Antibody variants against a putative pterin-4-alpha-carbinolamine dehydratase

Our target was a bacterial protein, a putative pterin-4-alpha-carbinolamine dehydratase. Its site combined strands bearing positively charged side chains, their adjoining loops and the end of the last helix.

The target sequence: MSKTLSDTDLTTALADLTGWAQDGRAIHRSFKFADFPAAWGFMTRVALMAEKADHHPDWSNSYNRVEVALTSHDAGGVTERDIALAKKINAALES

The starting antibody Fv: VH: EVQLVQSGAEVKKPGSSVKVSCKASGGIFRDYTISWVRQAPGQGLEWMGVIVLINGRTDYAQKFQGRVTITADESTSTAYMELSSLRSEDTAVYYCARDPYVPTDDPVTYWGQGTLVTVSS VL: NFMLTQPHSVSESPGKTVTISCTRSSGIIGFFEVQWYQQRPGSAPTTVIYRGSERPSGVPDRFSGSIDSSSNSASLTISGLKTEDEADYYCQSDDIIPDAWVFGGGTKLTVL

Co-folded model of the target and the binder:
């Protein structure tokens, strides 16, 4: 079930994913928040989503900034699992 | 002391390009972003784009995509904005503004003095 | 794609207090930085509030900023109004794309 998306399917998926772009064998999005509590609260919500999905980002945080990369290491690239988590991450900014 | 010093006023013909410079001093240049903002006579502030100095990332407002190019030269602590295919509607004062990218001692946004660009036949 | 909405103008007498609002049309305003700029005629903007409520050195403490989550708005409050406060005031916040800015339309403050 963990197959990498074709170039066409990836392009299509990214068109609906605000802020995400291909970065090598991953998709990546940068976030900037008002302060550290906002960034940390966001990361905590994403961490819970990731654990529920059994799919975890490669990410980093510096003060109010968060860098998120999603890839399926076992598949060597971006799969539907990465796209699904990116959608949930974007939905978290709306609430 | 933080200073953003811009190049002087310019008069341009329609269809030409203009390149405005912004020399930033105070702090470590690469720790910041430089945004370009314009203001037409009697109008509000309009964001044009940004450069992130540590990695060279640029983002442009959709209105200017394809006409604006923002660059920087760390060795001279100078950012540049080039606007091409000028029209009379591009007559405005152009500002650079510096904002922190990484945690810094001085997180305040500082503005250049502005550069008047007049597009006239 | 969001807007920051400010009143076009406000006026108040010297010594009184004025509040200028800045309402974000989408996205939770508290998730983003908010700056307030003062612009006097013929001059560049200068920062009077950053990060929603912080005051740069040299800005009088009669300037204050706040965030109201229930109205999804930021406010600039100027107490003890002086004639020198007469200027245009702009709010600015971040786009959902980092480091991309959106400005409010600006508010002309008249002190009479």
């Amino acid at each position: 079930m963990s197959k990498t998306l074709s170039d066409t399917d990836l392009t299509t998926a990214l068109a609906d994913l605000t802020g995400w772009a291909q970065d090598g064998r991953a998709i990546h999005r940068s976030f900037k928040f008002a302060d550290f509590p906002a960034a940390w609260g966001f990361m905590t919500r994403v961490a819970l989503m990731a654990e529920k999905a059994d799919h975890h980002p490669d990410w980093s945080n510096s003060y109010n900034r968060v860098e998120v990369a999603l890839t399926s290491h076992d598949a060597g690239g971006v799969t539907e699992r990465d796209i699904a988590l990116a959608k949930k991450i974007n939905a978290a900014l709306e609430s | 002391e933080v200073q953003l010093v811009q190049s002087g006023a310019e008069v341009k013909k329609p269809g030409s390009s203009v390149k405005v410079s912004c020399k930033a001093s105070g702090g470590i240049f690469r720790d910041y972003t430089i945004s370009w903002v314009r203001q037409a006579p009697g109008q509000g502030l309009e964001w044009m784009g940004v450069i992130v100095l540590i990695n060279g990332r640029t983002d442009y407002a959709q209105k200017f995509q394809g006409r604006v190019t923002i660059t920087a030269d760390e060795s001279t602590s100078t950012a540049y904005m080039e606007l091409s295919s000028l029209r009379s509607e591009d007559t405005a004062v152009y500002y650079c503004a510096r904002d922190p990218y990484v945690p810094t001692d001085d997180p305040v946004t500082y503005w250049g003095q502005g550069t008047l660009v007049t597009v006239s036949s | 794609n969001f807007m920051l909405t400010q009143p076009h103008s406000v006026s108040e007498s010297p010594g009184k207090t004025v509040t200028i609002s800045c309402t974000r049309s989408s996205g939770i305003i508290g998730f983003f930085e908010v700056q307030w700029y003062q612009q006097r005629p013929g001059s560049a903007p200068t920062t009077v509030i950053y990060r929603g409520s912080e005051r740069p050195s040299g800005v009088p403490d009669r300037f204050s900023g706040s965030i109201d989550s229930s109205s999804n708005s930021a406010s600039l409050t100027i107490s003890g109004l002086k004639t020198e406060d007469e200027a245009d005031y702009y709010c600015q916040s971040d786009d959902i794309i980092p480091d991309a800015w959106v400005f409010g339309g600006g508010t002309k403050l008249t002190v009479l």

Residues were numbered sequentially along each chain, without an antibody numbering scheme. Nothing here was measured: structures and binding outcomes alike were computed. Each mutant was compared with its parent, the best design up to that point.

Mutant 1. We begin with heavy-chain Tyr101→Ala and light-chain Asp99→Asn. The tyrosine lay against target Arg65 and hydrogen-bonded to it through its backbone; the aspartate formed salt bridges with target Lys32 and Arg65. Introduced together, the edits were a large setback for predicted binding. No reliable pose emerged, and either the lost ring or the lost charge could have been responsible.

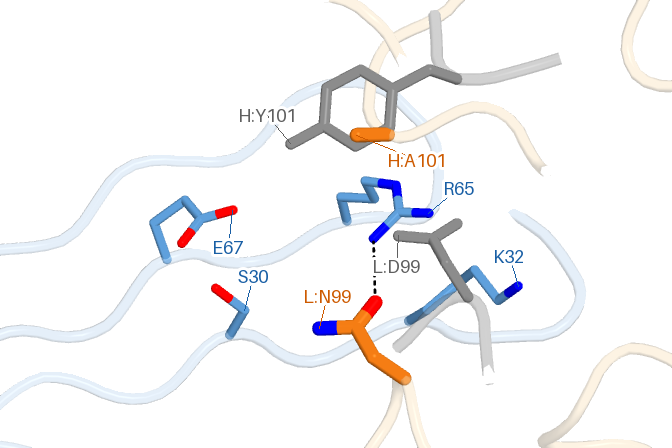
Light-chain Asp99→Asn and heavy-chain Tyr101→Ala near target Lys32 and Arg65, with old side chains gray, new ones orange and target residues blue. These views use one predicted model apiece and draw its polar contacts as dashes; a bond that most other predictions lack is treated as absent in the text.

Mutant 2. Heavy-chain Tyr101→Val, alone, replaced that same ring beside target Arg65. On this prediction, it would make binding much weaker. The complex could not be modelled with confidence, but a short, branched side chain probably could not replace an aromatic face against arginine.

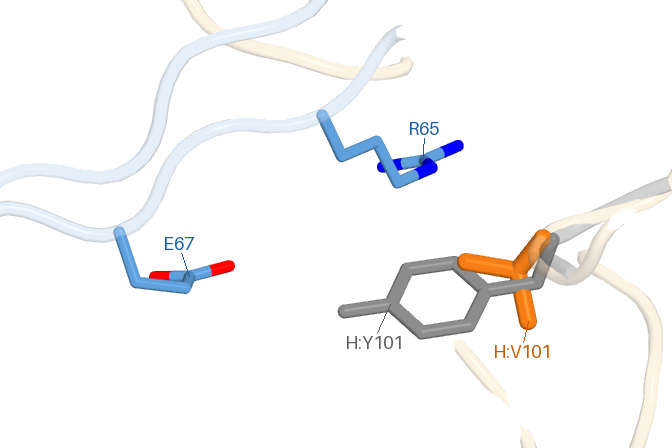
Heavy-chain Tyr101→Val beside target Arg65 and Glu67.

Mutant 3. Light-chain Ile28→Leu and Asp99→Glu changed a residue touching target Ser95 and the acid paired with target Lys32 and Arg65. Set against the parent, this mutant's computed binding was far inferior. It had no dependable pose. Both edits preserved chemical character, which suggested that shape or reach mattered at one position or both.

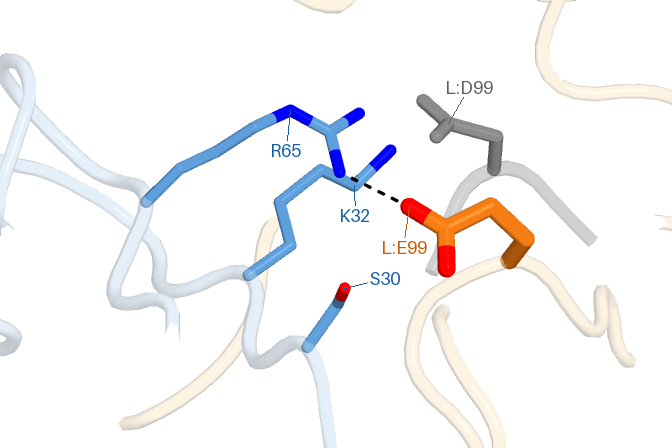
Light-chain Asp99→Glu with target Ser30, Lys32 and Arg65.

Mutant 4. Light-chain Ile96→Leu altered a residue whose backbone hydrogen-bonded to target Arg29. With this edit, affinity was expected to hold steady. The bond remained, presumably because it did not depend on side-chain branching, and the parent stayed.

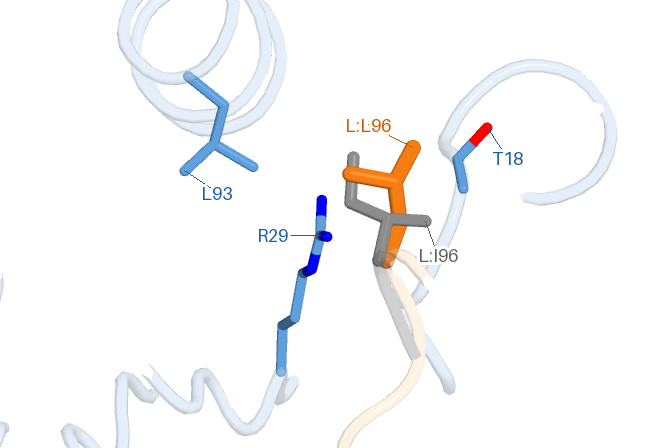
Light-chain Ile96→Leu among target Thr18, Arg29 and Leu93.

Mutant 5. Heavy-chain Pro103→Leu replaced a proline resting against target Tyr63. In this binder, it was a setback for modelled binding. Leucine only grazed the tyrosine, although light-chain Glu33 gained a salt bridge to target Lys32. The compact proline ring probably fitted the aromatic surface better.

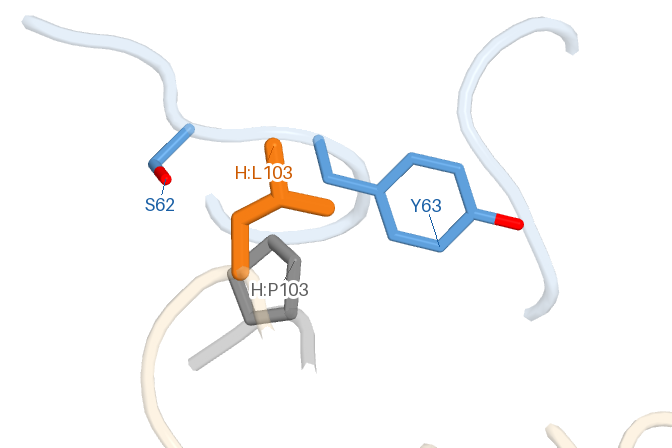
Heavy-chain Pro103→Leu beside target Ser62 and Tyr63.

Mutant 6. Light-chain Phe31→Leu changed a residue joined to target Ala34 by a hydrogen bond between backbones. The prediction was stronger binding, and this mutant became the parent. Leucine kept the bond and settled against target Leu93, while light-chain Pro98 lost its packing with target Lys32. A smaller aliphatic group apparently suited this hydrophobic spot better than a ring.

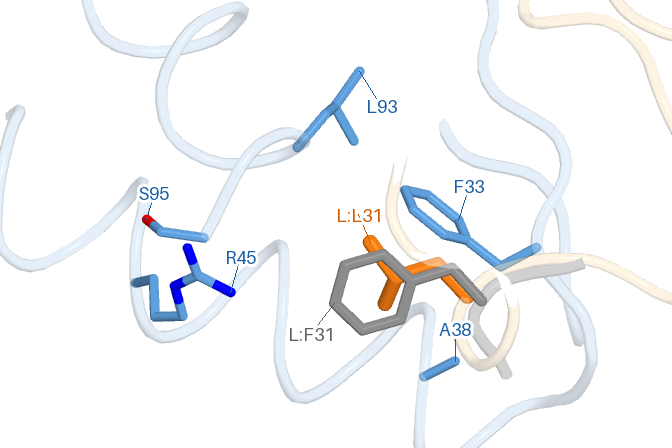
Light-chain Phe31→Leu near target Phe33, Ala38 and Leu93.

Mutant 7. Heavy-chain Tyr101→Ala, now alone, removed the ring lying against target Arg65. Beside the new parent, its predicted binding was inferior. Alanine retained the backbone hydrogen bond but lost the packing. Heavy-chain Pro100 gained a backbone bond to the same arginine, and light-chain Pro98 regained target Lys32, yet these seemingly could not make up for the ring.

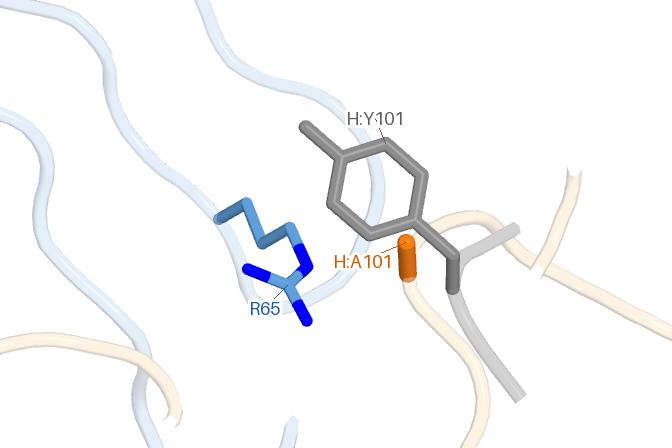
Heavy-chain Tyr101→Ala beside target Arg65.

Mutant 8. Light-chain Ile97→Val shortened a side chain that just brushed target Gly19. With valine there, computed affinity stayed about level, and the edit was not kept. Valine made no lasting target contact, and light-chain Asp94 lost its packing against target Lys32. Neither contact seemed to contribute much.

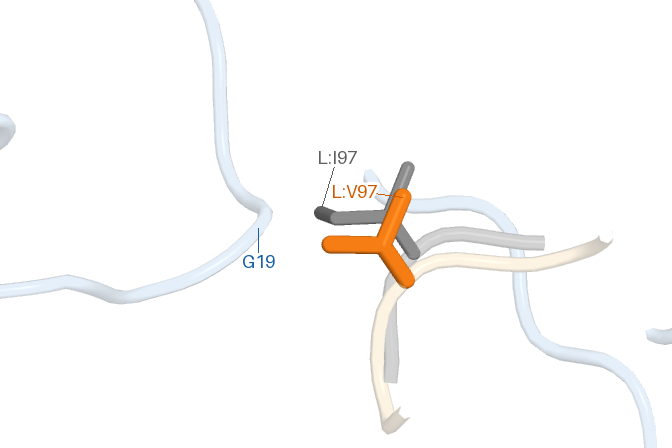
Light-chain Ile97→Val near target Gly19.

Mutant 9. Heavy-chain Tyr101→Lys came with light-chain Ile28→Met. The tyrosine contacted target Arg65, and the isoleucine now touched target Glu94 and Ser95. The pair was a severe setback for predicted binding, with no trustworthy pose. Lysine may have repelled the arginine, but its effect could not be separated from methionine's.

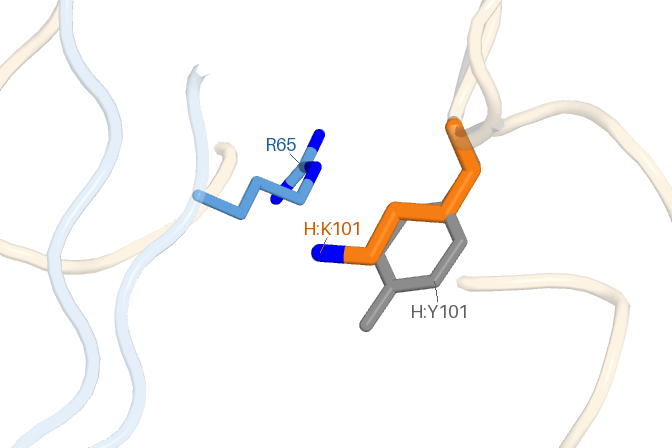
Heavy-chain Tyr101→Lys, laid onto the parent's pose beside target Arg65.

Mutant 10. Next came light-chain Gly30→Trp and Leu31→Val. Glycine grazed target Ala34, while leucine bonded to that residue's backbone and leaned on target Leu93. As modelled, these edits would make binding far weaker. Tryptophan only skimmed target Ala34 and Ala38. Valine kept the bond and met target Phe33, but lost Leu93. Its shorter reach, tryptophan's bulk or the loss of glycine's flexibility could each have contributed.

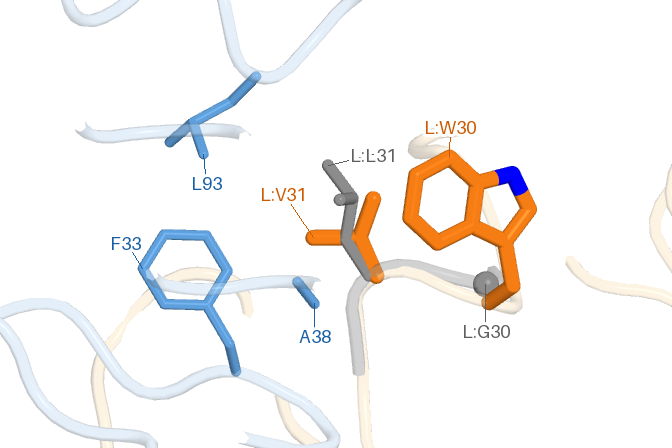
Light-chain Leu31→Val and Gly30→Trp with target Phe33, Ala38 and Leu93.

Mutant 11. Here the edits were light-chain Glu33→Ala and Pro98→Ala. Glutamate touched target Ala34 and hydrogen-bonded to target Asn64; proline lay along target Ser30 and Phe31. Predicted binding was about indistinguishable from that of the parent, which stayed. Light-chain Ala98 preserved the packing, Ala33 scarcely reached target Ala34, and light-chain Ile97 picked up target Thr18. The glutamate's hydrogen bond looked dispensable, unless opposing effects cancelled.

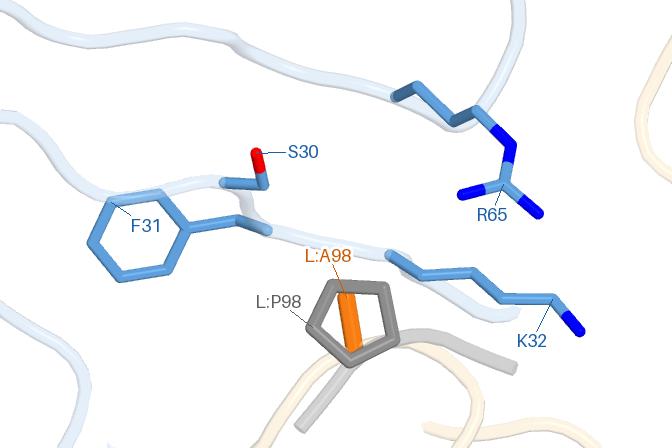
Light-chain Pro98→Ala against target Ser30, Phe31 and Lys32.

Mutant 12. Light-chain Arg51→Phe and Pro98→Val replaced an arginine lightly touching target Tyr63 and the proline on target Ser30 and Phe31. With both, affinity was expected to fall sharply. No convincing pose was obtained, so contacts could not explain the fall or assign it to either edit.

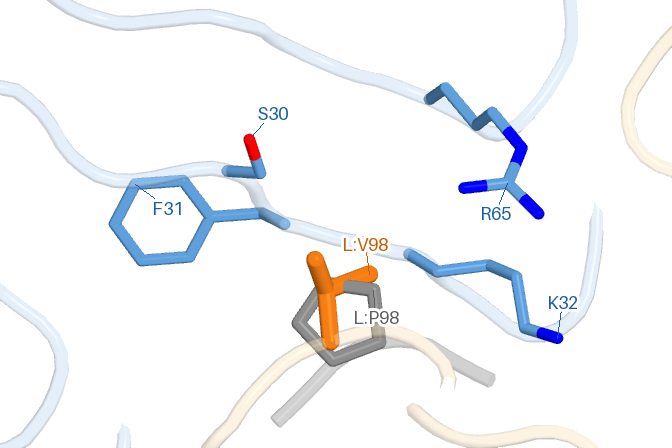
Light-chain Pro98→Val with target Ser30, Phe31 and Lys32.

Mutant 13. Light-chain Glu33→Ile exchanged the acid that contacted target Ala34 and Asn64. Introduced alone, it was an improvement for predicted binding and was carried forward. Isoleucine stayed against Ala34 without the hydrogen bond to Asn64. Light-chain Ile28 gained a backbone-to-backbone bond with target Leu93, and light-chain Pro98 again met target Lys32. A substantial nonpolar group probably suited the alanine's methyl and helped seat the loop.

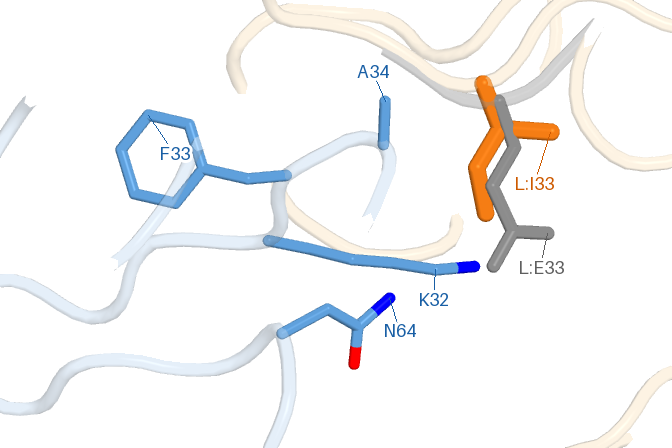
Light-chain Glu33→Ile near target Lys32, Ala34 and Asn64.

Mutant 14. Light-chain Asp95→Gly accompanied Ile96→Asn. The aspartate had no stable target contact; the isoleucine touched target Thr18 and bonded through its backbone to target Arg29. On this prediction, the pair would make binding stronger, and both edits entered the parent. Contacts at these positions were unchanged and did not explain the gain. Glycine and asparagine both suit tight turns, so the loop may have been less strained.

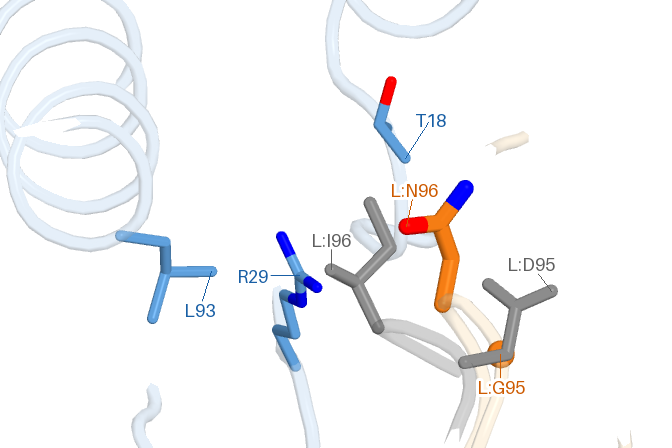
Light-chain Ile96→Asn and Asp95→Gly with target Thr18, Arg29 and Leu93.

Mutant 15. Light-chain Leu31→Lys replaced the leucine that nestled against target Phe33 and Leu93 and bonded to target Ala34. Against the parent, its computed binding was inferior. Lysine kept the backbone bond and hydrogen-bonded to the backbone of target Ala92, but lost the packing and approached target Arg45. Light-chain Ile28 also lost its hold on target Leu93. Charge repulsion and lost hydrophobic contact were the likely costs.

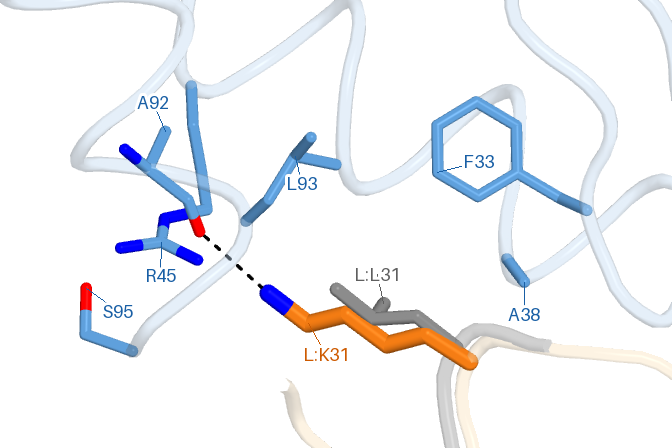
Light-chain Leu31→Lys among target Phe33, Arg45, Ala92 and Leu93.

The best design overall was mutant 14, carrying light-chain Phe31→Leu, Glu33→Ile, Asp95→Gly and Ile96→Asn. It was predicted to bind far better than the start.

Its sequence: VH: EVQLVQSGAEVKKPGSSVKVSCKASGGIFRDYTISWVRQAPGQGLEWMGVIVLINGRTDYAQKFQGRVTITADESTSTAYMELSSLRSEDTAVYYCARDPYVPTDDPVTYWGQGTLVTVSS VL: NFMLTQPHSVSESPGKTVTISCTRSSGIIGLFIVQWYQQRPGSAPTTVIYRGSERPSGVPDRFSGSIDSSSNSASLTISGLKTEDEADYYCQSDGNIPDAWVFGGGTKLTVL

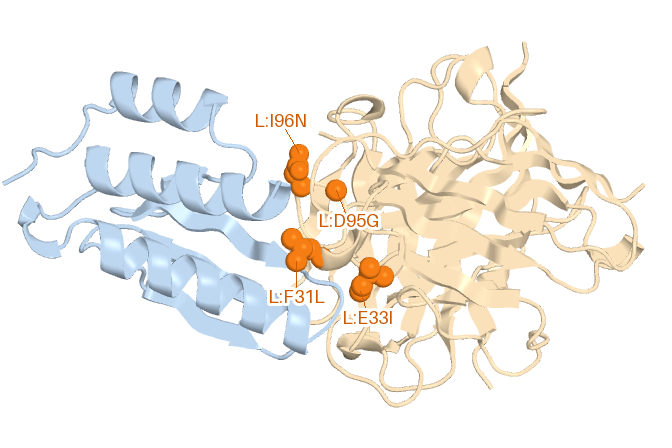
The whole final complex, with the target pale blue, the binder pale orange and side chains differing from the start as orange spheres.

So what did this target want? The predictions favored nonpolar side chains of moderate size in the first light-chain loop: Leu31 against target Phe33 and Leu93, and Ile33 against target Ala34, with Ile28 retained beside the target's last helix. On the heavy chain, they favored aromatic Tyr101 against target Arg65 and compact Pro103 against target Tyr63.

The favored design also met positive charge with acids: heavy-chain Asp99 and light-chain Asp94 and Asp99 paired with target Lys32, the last also with Arg65, though none was edited alone. Nearby, the predictions favored light-chain Gly95 and Asn96 as a pair, and accepted proline or alanine at light-chain position 98. They argued against removing the ring at heavy-chain position 101, placing positive charge at light-chain position 31, and assuming that chemically similar replacements were harmless.